# Designing a minibinder against a bacterial dehydrogenase

The target was a bacterial short subunit dehydrogenase, possibly a single domain of the full protein.

Target sequence: MSNSTVVVVTGVSSGIGRVAADKFAKRGCRVFGTVRNLQRATPLPGVELLEMDIGDDASVQFAIQSIIDRAKRIDVLVNNAGTSLIGAVEETAITEAASLFDTNVFGMLRTMQAVLPHMRTQRHGRIVNISSVLGFLPAPYMGLYSAQA

The starting design was an 89-residue minibinder: EEEEEFERYSRRVRRRLRRLLRKYGLRARFKVYREGDVVVVTVVFRKTTITLILNPENPRSLDRYVFLLFRVLRIVRKYNVDIEIEFII

Structure prediction before any mutation:
């Protein structure tokens, strides 16, 4: 195939997002990974890194448009950015914890709203939203997403 | 026991989903079933399939499910897309 499946993974600096991005790349997908600070990011072979802040509408729109400009489509969006904030929730005040959860949810909705117009035009798309306090994506779901790409 | 807890949780999920769909006049089909240690919810609305993967042991899983599904269905209704959306909560 001249066109690989285009996968966007948000929040690939570490943890689930980095593992997911690596696995998609190893299965032959064209993978874009987002980070908050591109200059401090550790390179990940086979993953095209770009900067995005899920808390900022303009940042999200710009990042998604940049990916579309480079790859012409987005087949899979994996929303993972902000999961490290959820993991830290256990160590913060309950009121602050509720605010962090709400912020992560709005970030997921923001990226979803940014990709949906393109997926509509493509008549195809898959969006996976990770909000687990477990900090890990169950192995069966990682393989399932890769196989269906 | 554990199976009874999953079934009880699944019944609560189905009830909350029916209320959500009825309250907002949303016509969708759904299934709720167990897969290992999680409960899987599949909602088909127009051309979109939404899958939620819920952890019954997470005390906020059900409330987040209702909140997320409502927001997602509003967005999907606006765009009328043919896609798959999955939430791991």
């Amino acid at each position: 195939m001249s066109n690989s499946t285009v996968v966007v993974v948000t929040g690939v600096s570490s943890g689930i997002g980095r593992v997911a991005a690596d696995k998609f790349a190893k299965r032959g997908c064209r993978v874009f990974g987002t980070v908050r600070n591109l200059q401090r990011a550790t390179p990940l072979p086979g993953v095209e890194l770009l900067e995005m802040d899920i808390g900022d509408d303009a940042s999200v729109q710009f990042a998604i448009q940049s990916i579309i400009d480079r790859a012409k489509r987005i087949d899979v969006l994996v929303n993972n950015a902000g999961t490290s904030l959820i993991g830290a929730v256990e160590e913060t005040a309950i009121t602050e914890a509720a605010s962090l959860f709400d912020t992560n949810v709005f970030g997921m909705l923001r990226t979803m709203q940014a990709v949906l117009p393109h997926m509509r035009t493509q008549r195809h798309g898959r969006i996976v939203n990770i909000s687990s306090v477990l900090g890990f994506l169950p192995a069966p779901y990682m393989g399932l997403y890769s196989a269906q790409a | 026991e554990e199976e009874e807890e999953f079934e009880r949780y699944s019944r609560r999920v189905r009830r909350r989903l029916r209320r959500l769909l009825r309250k907002y006049g949303l016509r969708a089909r759904f299934k709720v079933y167990r897969e290992g240690d999680v409960v899987v919810v599949t909602v088909v609305f127009r051309k979109t399939t939404i899958t939620l993967i819920l952890n019954p042991e997470n005390p906020r899983s059900l409330d987040r499910y209702v909140f997320l599904l409502f927001r997602v269905l509003r967005i999907v209704r606006k765009y009328n897309v043919d896609i798959e959306i999955e939430f791991i909560i």

The site comprised a largely hydrophobic helical surface running from F101 to R120, a strand from R126 to I130, and nearby residues including P138, Y141 and L144. The binder laid its second helix against the helical surface and paired its fourth strand with the target's strand. Below, positions up to 89 belong to the binder, and all higher numbers to the target.

Every structure and effect reported here came from prediction, not measurement. Each mutant was made from the running best and compared with it.

## 1. Position 89

Changing I to M at position 89 left predicted binding about the same. At the end of the binder, isoleucine grazed the target's S132, and the more flexible methionine grazed S131. Neither had much packing to offer, and I89 stayed.

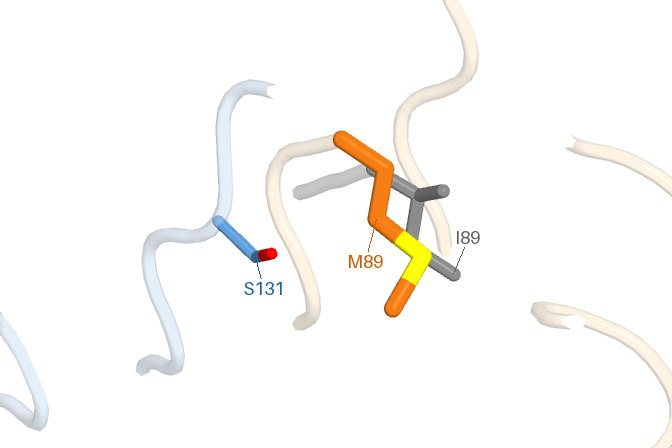
I to M at position 89 near S131, with the old side chain gray, the new one orange and target residues blue. The close-ups each come from a single predicted structure, whose polar contacts are dashed; only those that persist from model to model count as bonds in the text.

## 2. Position 53

The calculation was indifferent to I to L at position 53, in the third strand. Leucine kept the packing on the target's Y141 and added P138, while binder E86 reached Y141 and I88 reached P138. These extra contacts brought no evident benefit, so the starting design remained the running best.

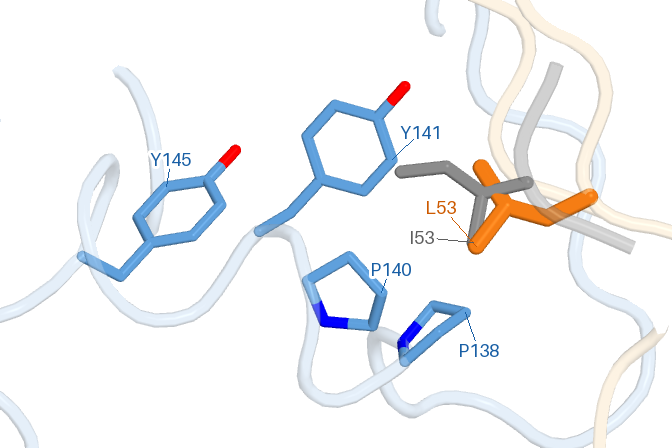
I to L at position 53, with target P138, P140, Y141 and Y145.

## 3. Position 88

With I to W at position 88, the modelled interaction held steady. The large ring packed on the target's Y141 and Y145 instead of I130 and L137, and the backbone hydrogen bonds to N129 and S131 persisted. One packing arrangement apparently substituted for another, and I88 was retained.

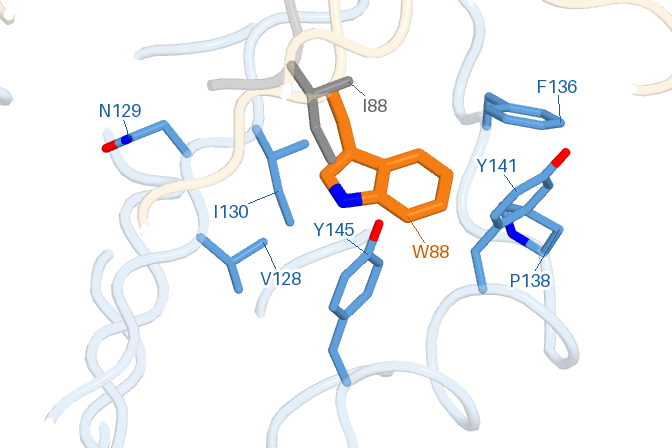
I to W at position 88, with target I130, P138, Y141 and Y145.

## 4. Position 86

E to D at position 86 made no appreciable difference to predicted binding. Although shorter, aspartate preserved this fourth-strand residue's salt bridge to the target's R126, its packing on V128 and its backbone bonds to I127 and N129. Either acid seemed to do the same job, and the mutation was not kept.

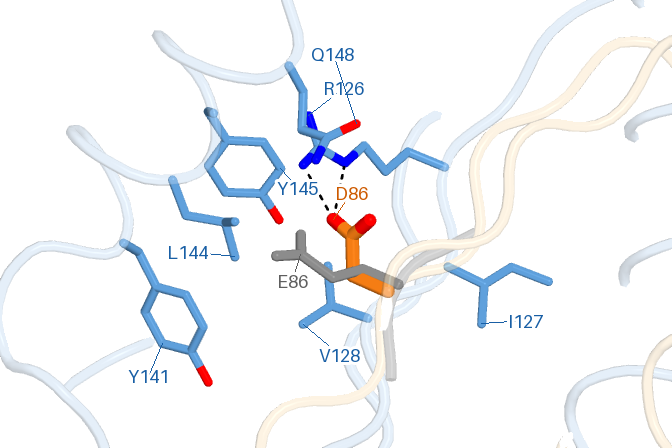
E to D at position 86, with target R126, I127 and V128.

## 5. Positions 82 and 83

The mutant combining D to P at position 82 with I to V at position 83 was predicted to bind better and became the running best. In the loop before the fourth strand, aspartate had only skimmed the target's R123, H124 and G125, whereas proline packed on R123. Valine kept isoleucine's contacts with M119 and G125 and added L116.

Proline restricts the backbone and valine suits strands, so the pair may have steadied the start of the strand. Neither mutation could be credited separately.

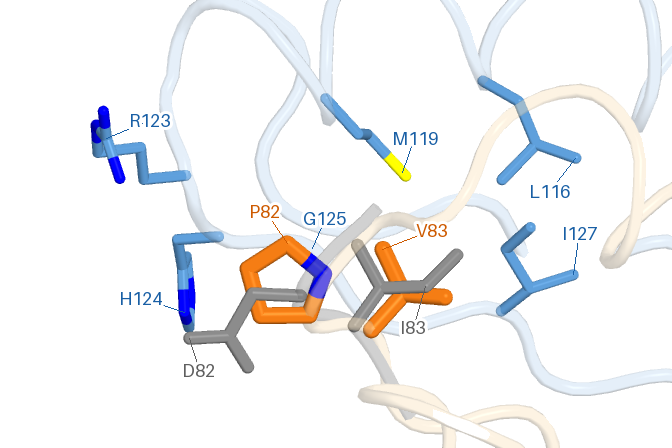
D to P at position 82 and I to V at position 83, with target L116, M119, R123 and G125.

## 6. Positions 75 and 86

The calculation disfavored I to A at position 75 together with E to V at position 86. In the second helix, I75 had packed on the target's L109, but alanine merely brushed L116. V86 kept the backbone bonds and packed on V128, yet gave up the R126 salt bridge. Either loss could have mattered, and both mutations were dropped.

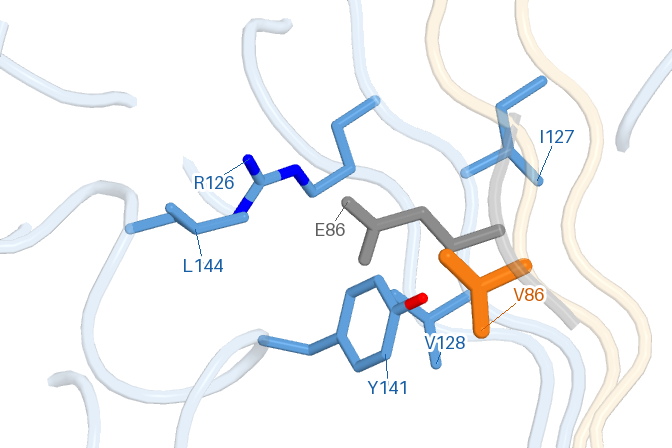
E to V at position 86, with target R126, I127 and V128.

## 7. Position 72

V to L at position 72 weakened the modelled interaction and was discarded. Both side chains packed from the second helix onto the target's M112, and binder L68 even gained a contact with L109. The contacts did not explain the decline, though leucine may have been too long for the space.

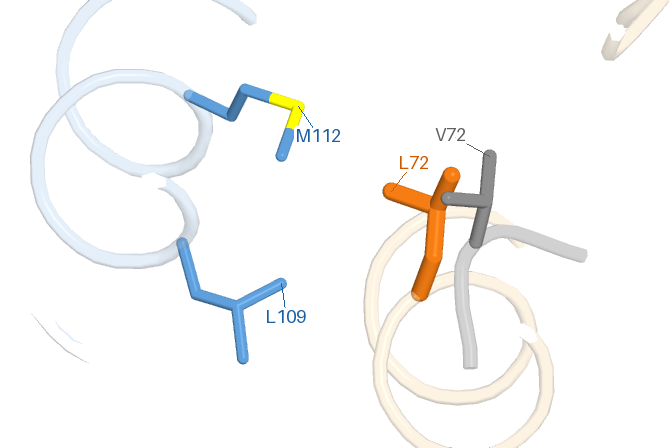
V to L at position 72, with target L109 and M112.

## 8. Positions 83 and 86

Predicted binding worsened with V to R at position 83 plus E to D at position 86. Valine had nestled against the target's L116, M119 and G125, while arginine found no stable partner. The binder shifted: D86 kept the R126 salt bridge, but its backbone now paired with G125 and I127 instead of I127 and N129. Binder Y79 and V81 also lost their packing on P117 and R120.

Aspartate had been tolerated in the starting design, so a long, charged residue in a hydrophobic spot was the likelier cause. Neither mutation was kept.

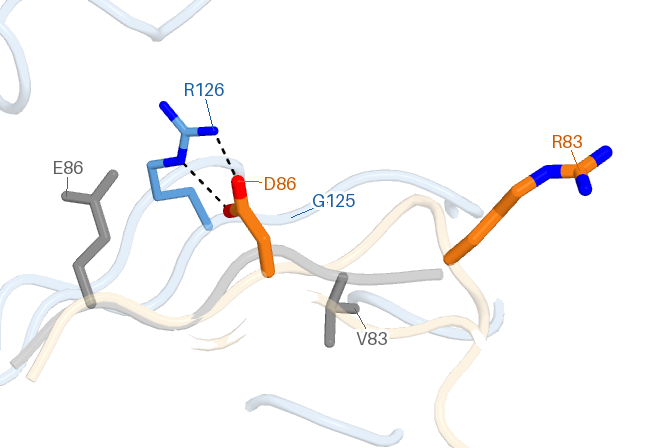
V to R at position 83 and E to D at position 86, with target G125 and R126 and the old binder laid onto the new pose.

## 9. Position 81

V to A at position 81 was neither favored nor disfavored by the calculation. Alanine still packed on the target's R120, suggesting that this loop contact needed little bulk. Binder K47 no longer lay near the like-charged R123, without apparent benefit. V81 stayed.

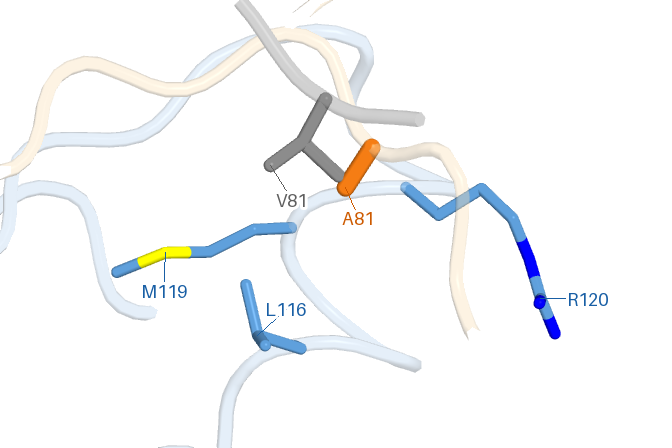
V to A at position 81, with target L116, M119 and R120.

## 10. Positions 64 and 86

Pairing R to N at position 64 with E to D at position 86 left the modelled interaction much as it was. R64, in the second helix, had no consistent target contact in the running best, whereas asparagine packed on F101. D86 retained the salt bridge and backbone bonds and added packing on V128 and Y141. The new contacts gave no net gain, and the pair was set aside.

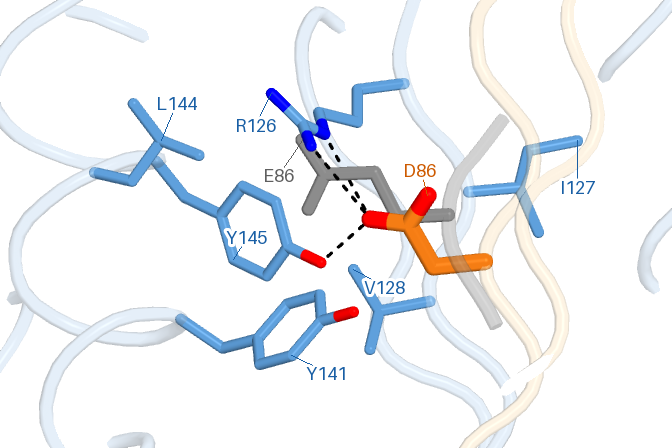
E to D at position 86, with target R126, V128 and Y141.

## 11. Position 64

On its own, R to N at position 64 was predicted to bind about as well as the running best, which stayed in place. Asparagine only grazed the target's F101, where arginine had made no lasting contact. This suggested that the previous mutant had not concealed large, opposing effects.

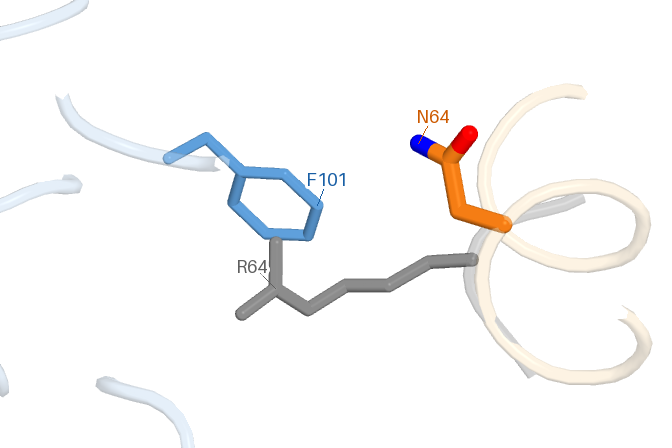
R to N at position 64, with target F101 and the old binder laid onto the new pose.

## 12. Position 85

The modelled interaction got weaker with I to V at position 85, in the fourth strand. Both residues packed on the target's M112 and I127, and binder Y65 gained a hydrogen bond to S131, so no lost contact accounted for the result. Valine, one carbon smaller, may have filled the hydrophobic space less completely. I85 was retained.

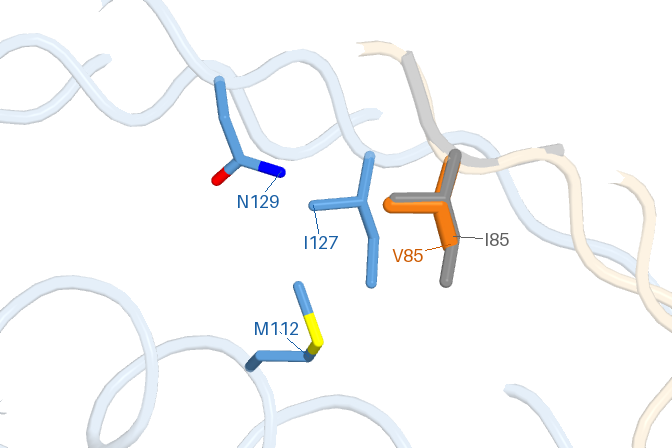
I to V at position 85, with target M112, I127 and N129.

## 13. Positions 53 and 83

The mutant carrying I to E at position 53 and V to S at position 83 was predicted to bind far worse. E53 lost isoleucine's light touch on the target's P138, and S83 kept G125 but lost L116 and M119. The binder shifted, and new interactions, including a salt bridge from its R64 to D102, did not compensate.

Both mutations put polar groups beside hydrophobic surface. Position 83 lost more packing, but their effects could not be separated, and both were discarded.

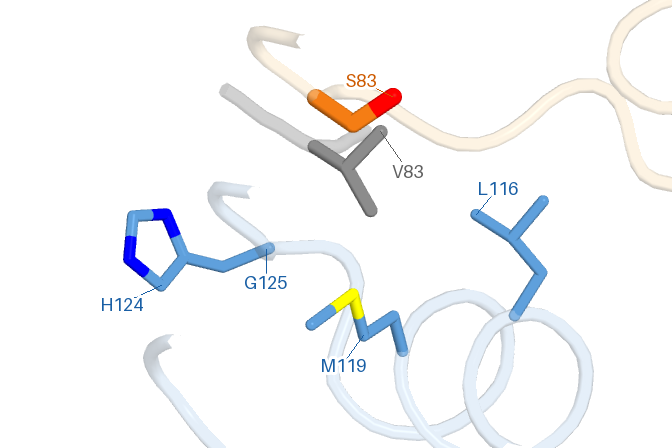
V to S at position 83, with target L116, M119 and G125.

## 14. Position 86

E to Y at position 86 strengthened the modelled interaction, giving a new running best. Tyrosine surrendered the salt bridge but packed on the target's R126, V128 and L144, with the backbone bonds intact. Elsewhere, binder F87 gained packing on M112 and Y65 on F101, while R64 formed a salt bridge with D102.

A broad ring can cover both hydrophobic side chains and the flank of an arginine. Here that was probably worth more than the charge pair.

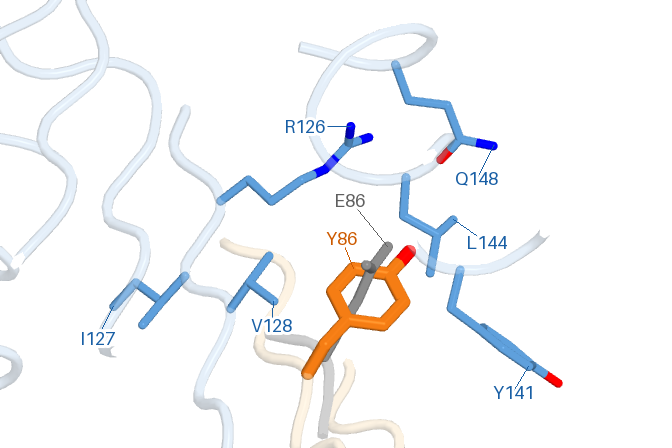
E to Y at position 86, with target R126, V128 and L144.

## 15. Position 47

Predicted binding was essentially unchanged by K to R at position 47. Both versions of this loop residue placed a positive charge near the target's R123, so any repulsion presumably remained. Binder I85 lost its contact with M112 at no evident cost. K47 stayed.

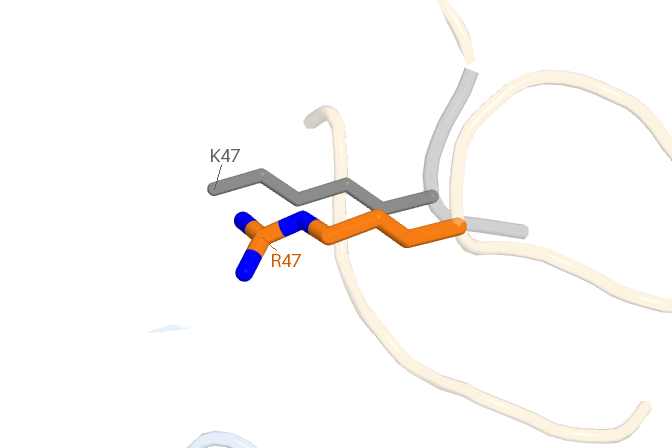
K to R at position 47, with no target residue close enough to be drawn.

## 16. Position 72

The calculation favored V to T at position 72, and this mutant became the running best. Threonine packed on the target's M112 as valine had. Binder V38, F67 and F87 gained contacts with P138, V105 and M108, respectively, while Y65 lost F101.

Unlike leucine, threonine preserves valine's compact, branched shape. Its hydroxyl showed no hydrogen bond to the target, so the gain may have come from a subtle settling of the surrounding interface.

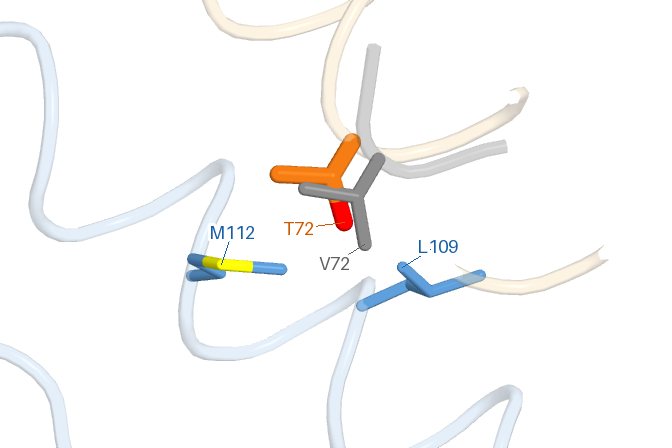
V to T at position 72, with target L109 and M112.

## 17. Position 86

Reverting Y to E at position 86 was predicted to weaken binding. The salt bridge to the target's R126 returned, but the ring's packing on R126, V128 and L144 disappeared. Binder E35 also lost a hydrogen bond to Y141, and V38 and I88 lost P138 and L137. This supported the value of the ring in a second background, and Y86 was retained.

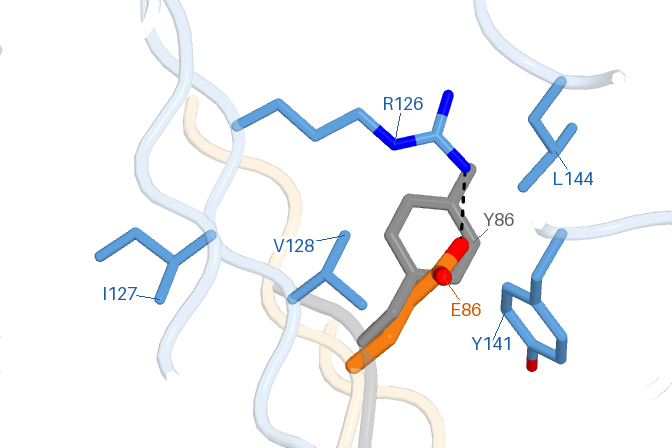
Y to E at position 86, with target R126, V128 and L144.

## 18. Position 71

R to H at position 71, in the second helix, had no clear effect on the modelled interaction. Both residues packed on the target's L109, suggesting that this contact did not depend on arginine's length or charge. The running best was unchanged.

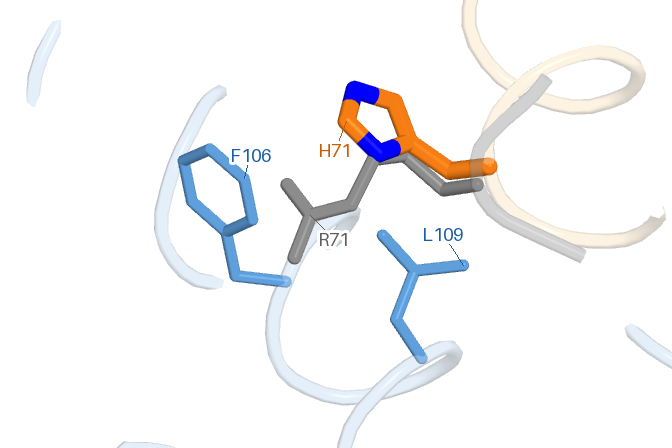
R to H at position 71, with target F106 and L109.

## 19. Positions 64 and 71

Combining R to N at position 64 with R to H at position 71 left predicted binding about level. R64 now packed on the target's F101, a contact that asparagine failed to hold, while H71 maintained the one with L109. Neither arginine appeared essential, and the mutations were not carried forward.

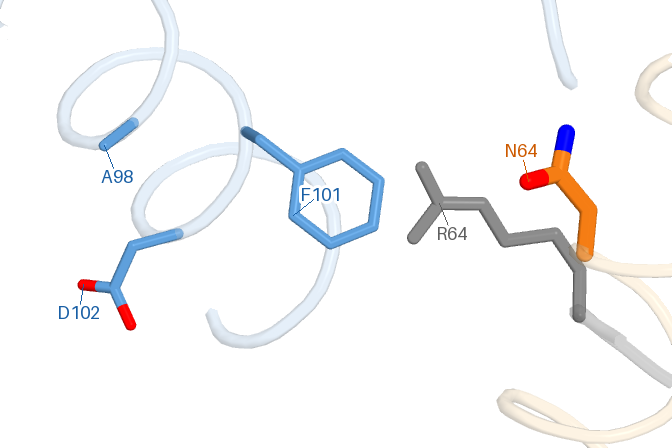
R to N at position 64, with target A98, F101 and D102.

## The final design and what the target wants

The best design overall was mutant 16: EEEEEFERYSRRVRRRLRRLLRKYGLRARFKVYREGDVVVVTVVFRKTTITLILNPENPRSLDRYVFLLFRTLRIVRKYNVPVEIYFII

It carried V to T at position 72, D to P at position 82, I to V at position 83 and E to Y at position 86. It was predicted to bind far better than the starting design, with a confidently modelled interface.

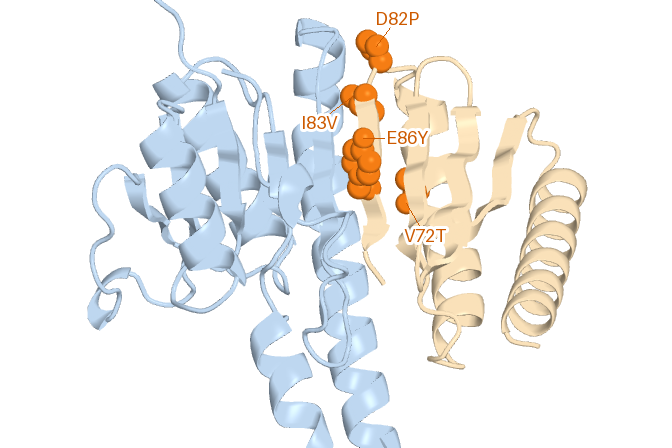
The final complex, with the target pale blue, the binder pale orange and side chains that differ from the start as orange spheres.

The predictions favored a binder whose fourth strand paired with the target's backbone through positions 84, 86 and 88, supported by close side-chain packing. They preferred tyrosine to glutamate at 86, over the target's R126, V128 and L144, and isoleucine to valine at 85, against M112 and I127. Proline at 82 and valine at 83 were favored as a pair, with the small hydrophobe beside L116 and M119.

Along the second helix, binder F67, L68, I75 and Y79 covered the target's hydrophobic surface. Position 72, facing M112, did best with compact threonine. Positions 47, 64, 71, 81, 88 and 89 tolerated the substitutions tried, as did 53 with leucine.

The calculations argued against leucine at 72 and against shrinking 85. Less certainly, because these came in pairs, they argued against polar or charged residues at 83, glutamate at 53, and alanine at 75 combined with valine at 86.